# Minibinder variants against a Tudor domain-containing protein

The target is a Tudor domain-containing protein from Clupeocephala, possibly a single domain of it.

Target sequence: MMDGENMELVGVTHVLDAITFWAQNVKDDQAIDNIRKALADKCPTAPRVLGSPNPQKIYGAVFSEDSCWYRCKVLQQTDNFHVSYIDYGNTEFVSRSALVELPGDLQAPCLVKKYKFQGFSVSTDQDSAHFLQVISSSPCAVINVYVEIWQVPLAK

Starting binder: SEKEEELRRLRARMSELLDEMIEAKDAVFAKAREEIGDEEARRNIPKLIIEARKLAAPKAYEEAEVHGKVMEVLEEIRRAKQ

A model of the two together, with the target as the first chain:
């Protein structure tokens, strides 16, 4: 029996590589759902983003794979916008038409954490990749938080 | 070699443990779709995922011991590669 002291119930949201992933703690699911409702309510009529986006602000963007609204930050502007979905961890390029301003109550900190298996390297670790594939295919899984954790999404 | 044989046994044990962790996730998502409705599930993937998590959470806690065993085997594999 696990003692549970360092265990978290998480849902994997995005896999970066063989040993690194983003996950939401299930304790935060109500907050995630509240954000979802607010985005669905507000984004269809929200103001377009004008000019150059502020890298510190949270915007709403339509994700290309499911057409749902998500909170994001803009990492870089080229011909399009390279956005990071701050509650999920994935990135993509979106057009200006997919990006909207969000009000202050949607500027709350992100609800995703980045996890990395401690002591493993990407180039040599197919064993951890197999485990990560299994836990990422489930809606949620219990993980041991002794894996390396970034406490704040990296500002780099 | 004896080291290579040890790694092979550890990987086989990990595969067996991972099979125990594999859920009938399709059934969980099917039940989640029933609870929020097919049209809502199609239009609102984040809501479907959160509902599926509510349904899956009790089993995930029941599987925590297996998860711990997988982590132990992974650590043994890491040490054997050193």
């Amino acid at each position: 029996m696990m003692d549970g002291e360092n265990m978290e119930l998480v849902g994997v949201t995005h896999v970066l590589d063989a040993i690194t992933f983003w996950a939401q703690n299930v304790k935060d699911d109500q907050a995630i759902d509240n954000i979802r409702k607010a985005l669905a309510d507000k984004c269809p009529t929200a103001p377009r983003v004008l000019g150059s986006p502020n890298p510190q602000k949270i915007y709403g963007a339509v994700f290309s794979e499911d057409s749902c609204w998500y909170r994001c930050k803009v990492l870089q502007q080229t011909d399009n916008f390279h956005v990071s979905y701050i509650d999920y961890g994935n990135t993509e390029f979106v057009s200006r038409s997919a990006l909207v301003e969000l009000p202050g109550d949607l500027q709350a900190p992100c609800l995703v954490k980045k996890y990395k298996f401690q002591g493993f390297s990407v180039s040599t670790d197919q064993d951890s990749a197999h485990f990560l594939q299994v836990i990422s295919s489930s809606p949620c899984a219990v993980i041991n938080v002794y894996v390396e954790i970034w406490q704040v999404p990296l500002a780099k | 070699s004896e080291k290579e044989e040890e790694l092979r046994r550890l990987r086989a044990r990990m595969s067996e443990l991972l099979d125990e962790m594999i859920e009938a996730k399709d059934a969980v998502f099917a039940k989640a779709r029933e609870e929020i409705g097919d049209e809502e599930a199609r239009r609102n993937i984040p809501k479907l995922i959160i509902e599926a998590r509510k349904l899956a959470a009790p089993k995930a806690y029941e599987e925590a011991e297996v998860h711990g065993k997988v982590m132990e085997v992974l650590e043994e594999i890491r040490r054997a590669k050193q």

Structures and outcomes alike are computed, so every change in binding here is a prediction rather than a measurement.

## Contacts around target S137, F131 and R36

Q: The starting binder is the first baseline. Its K25 touches target S137, E40 grazes target R36, E65 makes no steady contact, and K81 bonds to target D127 and the T124 backbone. What does K25R+E40R+E65G+K81R do?

A: The variant is predicted to be neutral, so the baseline stays. R25 gains a hydrogen bond to target S137, while R81 keeps the salt bridge but loses the backbone bond. These changes may cancel.

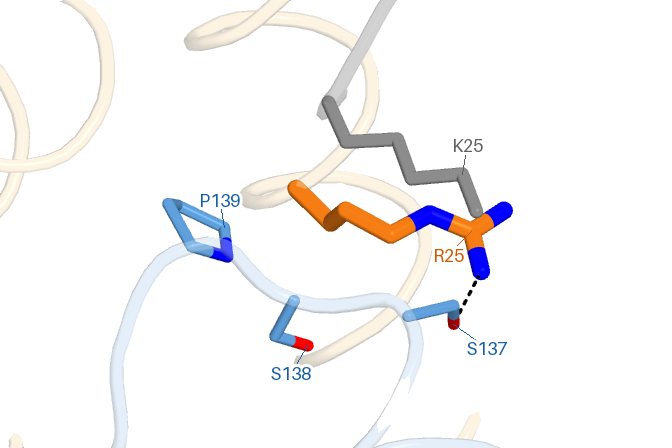
K25R beside target S137, S138 and P139, with the old side chain gray, the new one orange and target residues blue. The close-ups each come from a single predicted structure, whose polar contacts are dashed; some don't hold up in repeat predictions, and the text doesn't count them.

Q: Binder H67 touches target F131 and hydrogen-bonds to the V142 backbone, while binder L74 meets target F120, D127, S128 and F131. How does H67V+L74F fare?

A: The calculation shows no clear preference. V67 still touches target F131, and F74 retains only target D127, suggesting that the lost contacts are dispensable.

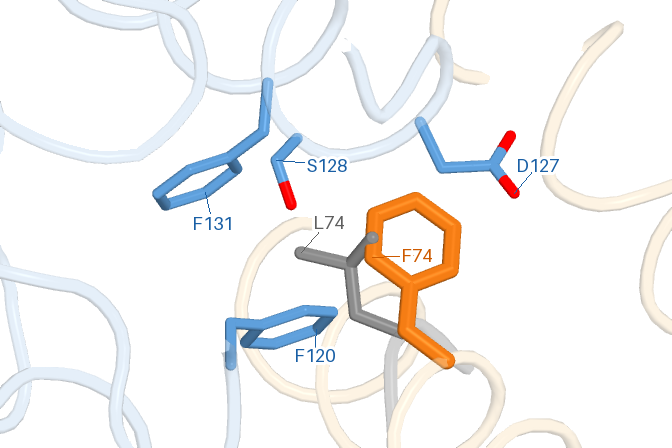
L74F with target F120, D127, S128 and F131.

Q: Binder E40 grazes target R36, and P46 rests against target R36, C68 and Y70. What follows from E40S+P46E?

A: It is strongly disfavored by the calculation, and no reliable pose emerges. Glutamate may be repelled by nearby target D66, though neither mutation is tested alone.

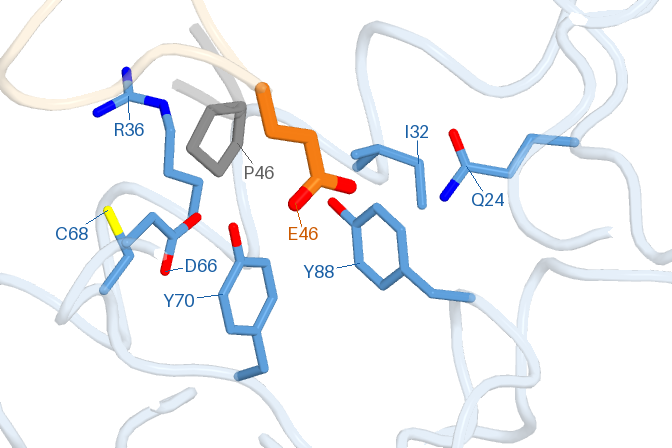
P46E overlaid on the baseline pose, with target R36, D66, C68 and Y70.

Q: Binder K54 has no steady partner, while H67 contacts target F131 and V142. What about K54R+H67F?

A: This variant is predicted to bind better and becomes the baseline. F67 gives up the backbone hydrogen bond but nestles among target F131, I135, I143 and I149. Since R54 makes no steady contact, this hydrophobic packing is the likelier explanation, although it is not isolated.

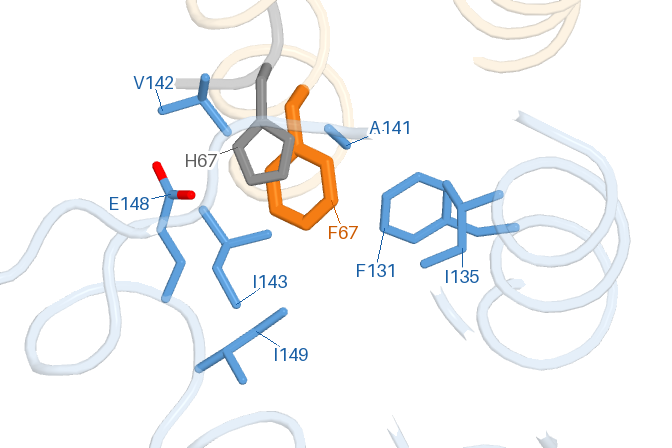
H67F with target F131, I135, I143 and I149.

Q: Binder R11 pairs with target D127, M21 touches target F131, A60 meets target C140, and F67 occupies the hydrophobic patch. How does R11N+M21F+A60L+F67I compare?

A: It is predicted to be highly deleterious and cannot be placed confidently. Losing the salt bridge, crowding position 60 or altering the packing around target F131 could each contribute.

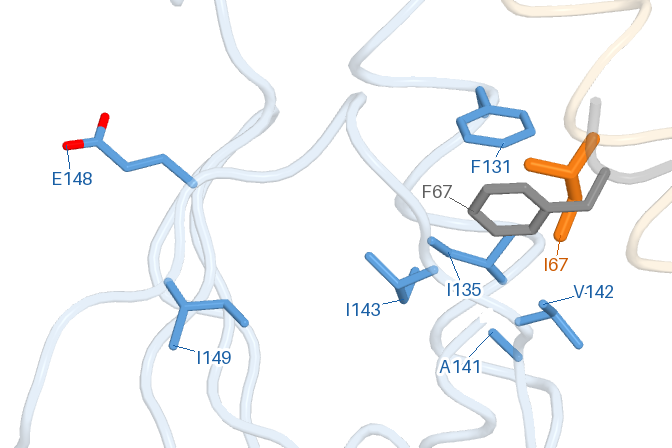
F67I with target F131, I135, I143 and I149.

Q: Binder K25 touches target S137 and S138, A41 lacks a steady partner, Y61 meets target V142, and F67 lies in the same patch. What does K25R+A41L+Y61K+F67N do?

A: Predicted binding is much worse, with no dependable pose. Replacing two aromatic rings with polar side chains plausibly weakens hydrophobic packing.

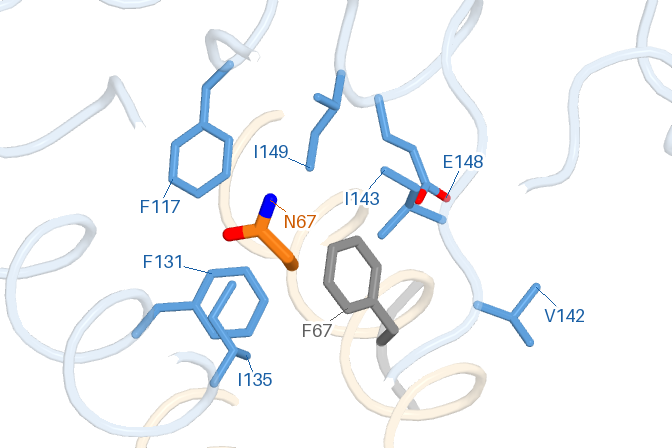
F67N overlaid on the baseline pose, with target F131, I135, I143 and I149.

## The target helices carrying D127 and D29

Q: Binder M14 touches target D127, I50 meets target D29, I32 and D33, F67 sits against the target F131 patch, and E75 grazes target F120. What is the effect of M14R+I50L+F67H+E75R?

A: The set is favored by the calculation, and all four mutations enter the baseline. The pose shifts: R14 forms a salt bridge with target D127 and touches target H130, L50 keeps the same partners, and H67 and R75 have no steady contact. Binder L18 reaches target Q133 and S138, while both it and binder M21 leave target F131. The first helix's new contacts may outweigh the abandoned patch.

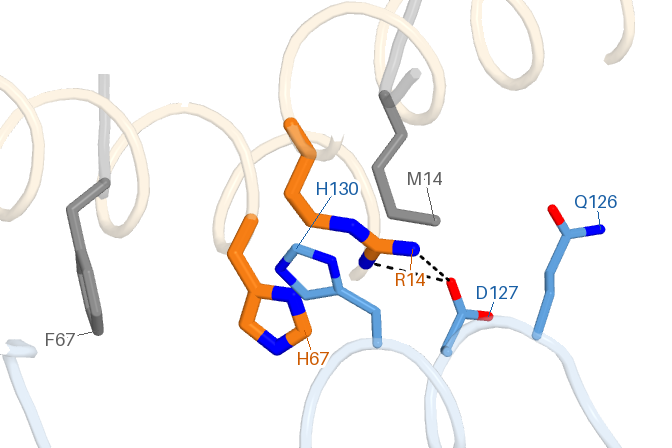
F67H and M14R, with the old binder overlaid on the new pose, near target Q126, D127 and H130.

## The surface around target Q24, P139 and C140

Q: Binder R42 contacts target D66 and S67, A56 touches target P139, and A64 meets target V142. Binder R53 lies against target G11 and C140, hydrogen-bonds to target Q24 and pairs with target D29. How does R42Y+R53Q+A56F+A64Y fare?

A: It is predicted to destabilize the complex greatly, leaving the pose uncertain. Glutamine cannot keep the salt bridge, and aromatic rings may not fit where the alanines sit.

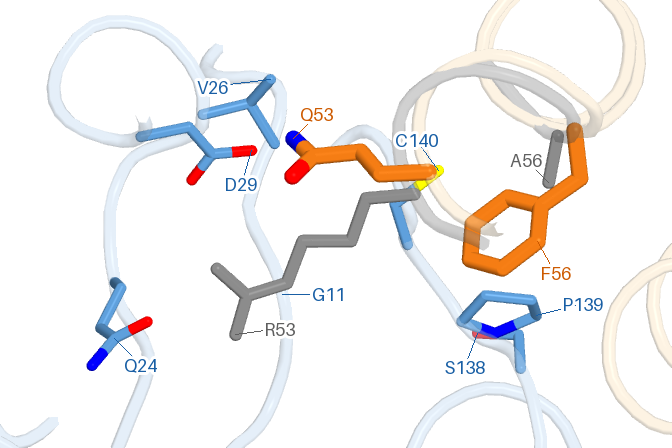
R53Q and A56F overlaid on the baseline pose, with target Q24, D29 and P139.

Q: Binder R11 contacts target Q126 and D127, K47 lies beside the like-charged target R36, R53 bonds to target Q24 and D29, and A56 touches target P139. What about R11S+K47N+R53F+A56L?

A: The calculation strongly disfavors it and finds no convincing placement. Any relief of repulsion at position 47 is probably outweighed by removing two salt-bridging arginines.

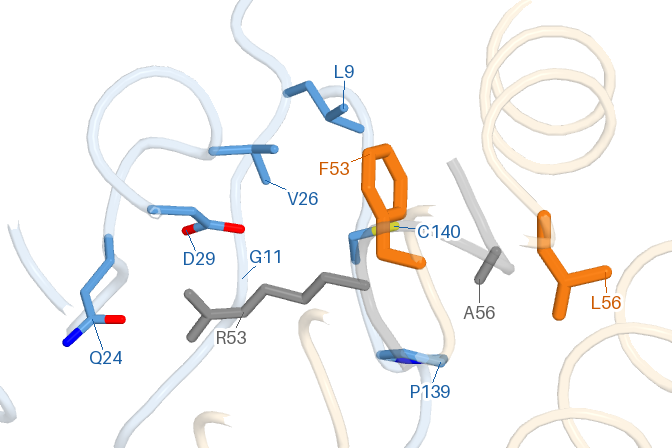
R53F and A56L overlaid on the baseline pose, with target Q24, D29 and P139.

Q: Binder R42 contacts target D66 and S67, R53 bonds to target Q24 and D29, A60 touches target C140, and Y61 meets target L9 and V142. What does R42I+R53K+A60L+Y61G do?

A: This variant is predicted to bind far worse, and its pose is unresolved. Lysine keeps the charge but may miss arginine's hydrogen-bonding geometry. The other mutations could equally be responsible.

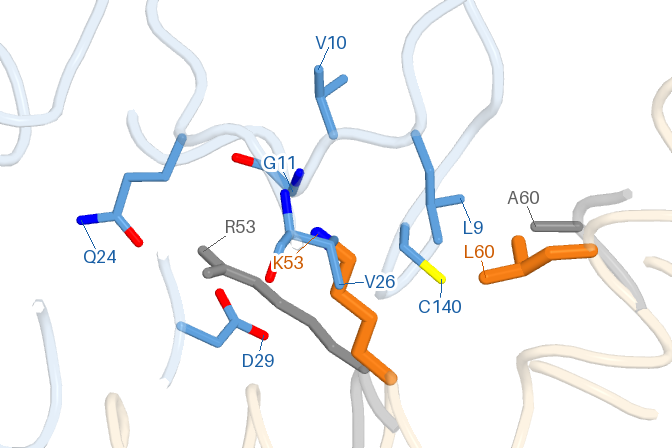
R53K and A60L overlaid on the baseline pose, with target Q24, D29 and C140.

Q: With binder R42 on target D66 and S67, and binder A60 on target C140, how does R42K+A60I compare?

A: A strongly deleterious effect is predicted. K42 lacks the hydrogen bond to target S67, I60 additionally reaches target A141 and V142, and binder R53 loses its packing against target Q24. The lost bond may matter, or extra bulk may disturb neighboring contacts.

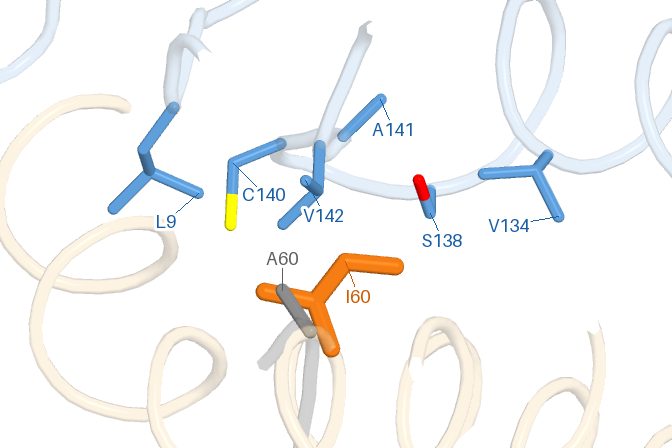
A60I with target C140, A141 and V142.

Q: Binder P46 touches target R36, C68 and Y70, K47 adjoins target R36, R53 bonds to target Q24 and D29, and V70 grazes target D127. What follows from P46V+K47Q+R53F+V70Y?

A: The calculation predicts severe destabilization and yields no trustworthy pose. Losing the polar contacts of R53 is a plausible cause, though not an isolated one.

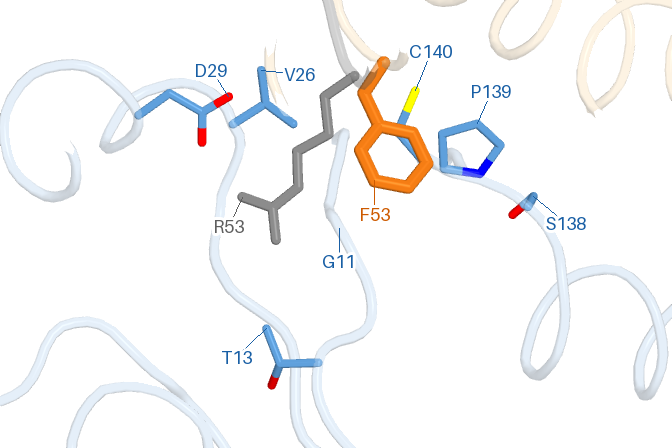
R53F overlaid on the baseline pose, with target G11, D29 and C140.

Q: Binder A57 lightly brushes target L9 and C140, and A60 rests on target C140. What does A57M+A60R do?

A: It is heavily disfavored by the calculation. M57 touches target L9, and R60 hydrogen-bonds to the backbone of target C140 and V142. However, binder Y61 leaves target V142, M21 leaves target P139, and R53 stops packing against target Q24. Larger residues here seem to gain contacts at their neighbors' expense.

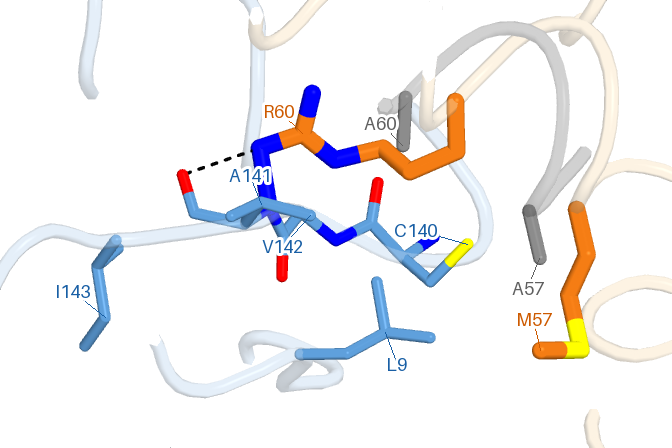
A60R and A57M with target L9, C140 and V142.

## Contacts from target V134 across to R36

Q: Binder L18 touches target H130, Q133, V134 and S138, and I22 meets target S137. Binder R43 grazes target D66 and C68, while Y61 meets target L9 and V142. How does L18V+I22H+R43S+Y61W fare?

A: Predicted binding is essentially unchanged, and the baseline stays. V18 keeps only target V134, H22 hydrogen-bonds to target S137, and W61 adds target M7. Binder R11 and R14 gain salt bridges to target D125, with R11 releasing target D127. Gains and losses may balance.

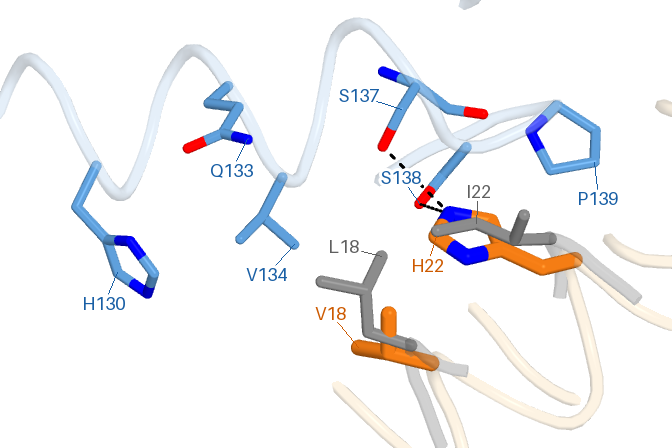
L18V and I22H with target H130, V134 and S137.

Q: Binder K47 adjoins target R36, A52 grazes target P139, R53 bonds to target Q24 and D29, and Y61 touches target L9 and V142. What about K47H+A52M+R53Y+Y61F?

A: It is predicted to bind much worse, without a reliable pose. As with the other replacements of R53, losing arginine's polar contacts may be to blame.

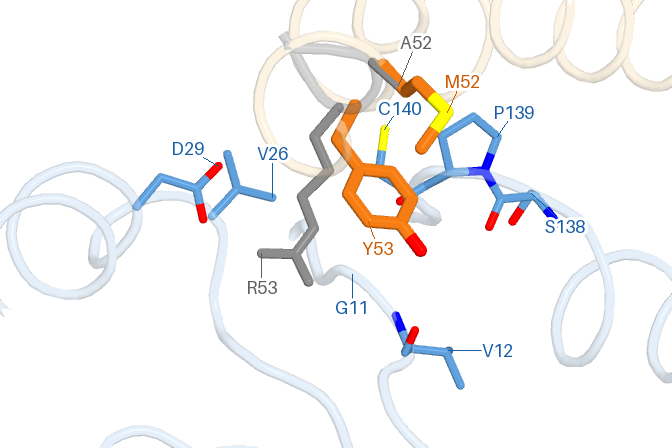
R53Y and A52M overlaid on the baseline pose, with target D29, P139 and C140.

Q: Binder I45 brushes target D66, and P46 rests on target R36, C68 and Y70. What does I45M+P46G do?

A: The pair is predicted to be neutral and is not kept. M45 settles against target D66, while G46 only skims target R36. Proline therefore seems replaceable. Binder R53 also loses its packing against target Q24, so that loss alone probably does not explain the earlier setbacks.

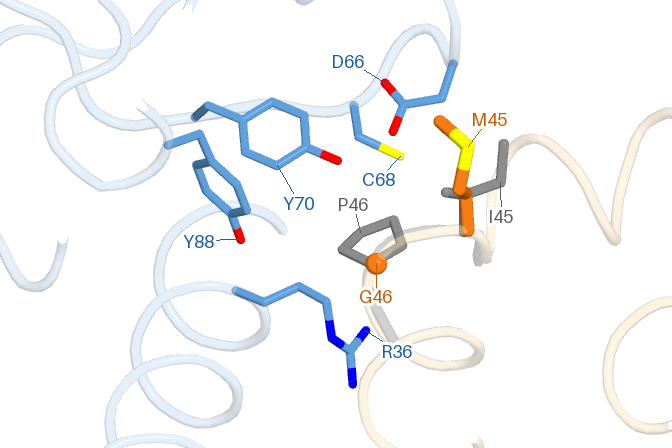
P46G and I45M with target R36, D66, C68 and Y70.

## The whole interface

The best design carries M14R+I50L+K54R+E75R, with position 67 back to histidine, and is predicted to bind far better than the start.

Final binder: SEKEEELRRLRARRSELLDEMIEAKDAVFAKAREEIGDEEARRNIPKLILEARRLAAPKAYEEAEVHGKVMEVLREIRRAKQ

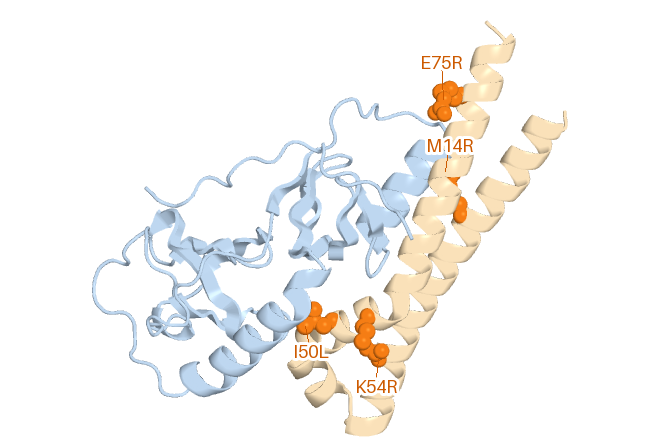
The final complex, with the target pale blue, the binder pale orange and side chains that differ from the start as orange spheres.

The predictions favor binder arginines facing the target's acidic residues: R11 and R14 at target D127, R42 at target D66 and S67, and R53 at target D29 and Q24. They also favor aliphatic packing from binder positions 18 and 50, small residues at 56, 60 and 64 against target P139, C140 and V142, and an aromatic residue at 61 beside target L9. Phenylalanine at binder position 67 appears to suit the earlier pose, but the final pose does without it.

The predictions argue against replacing binder R53, enlarging A60 or placing glutamate at 46. Each of these comes only alongside other mutations, so its individual cost remains an inference.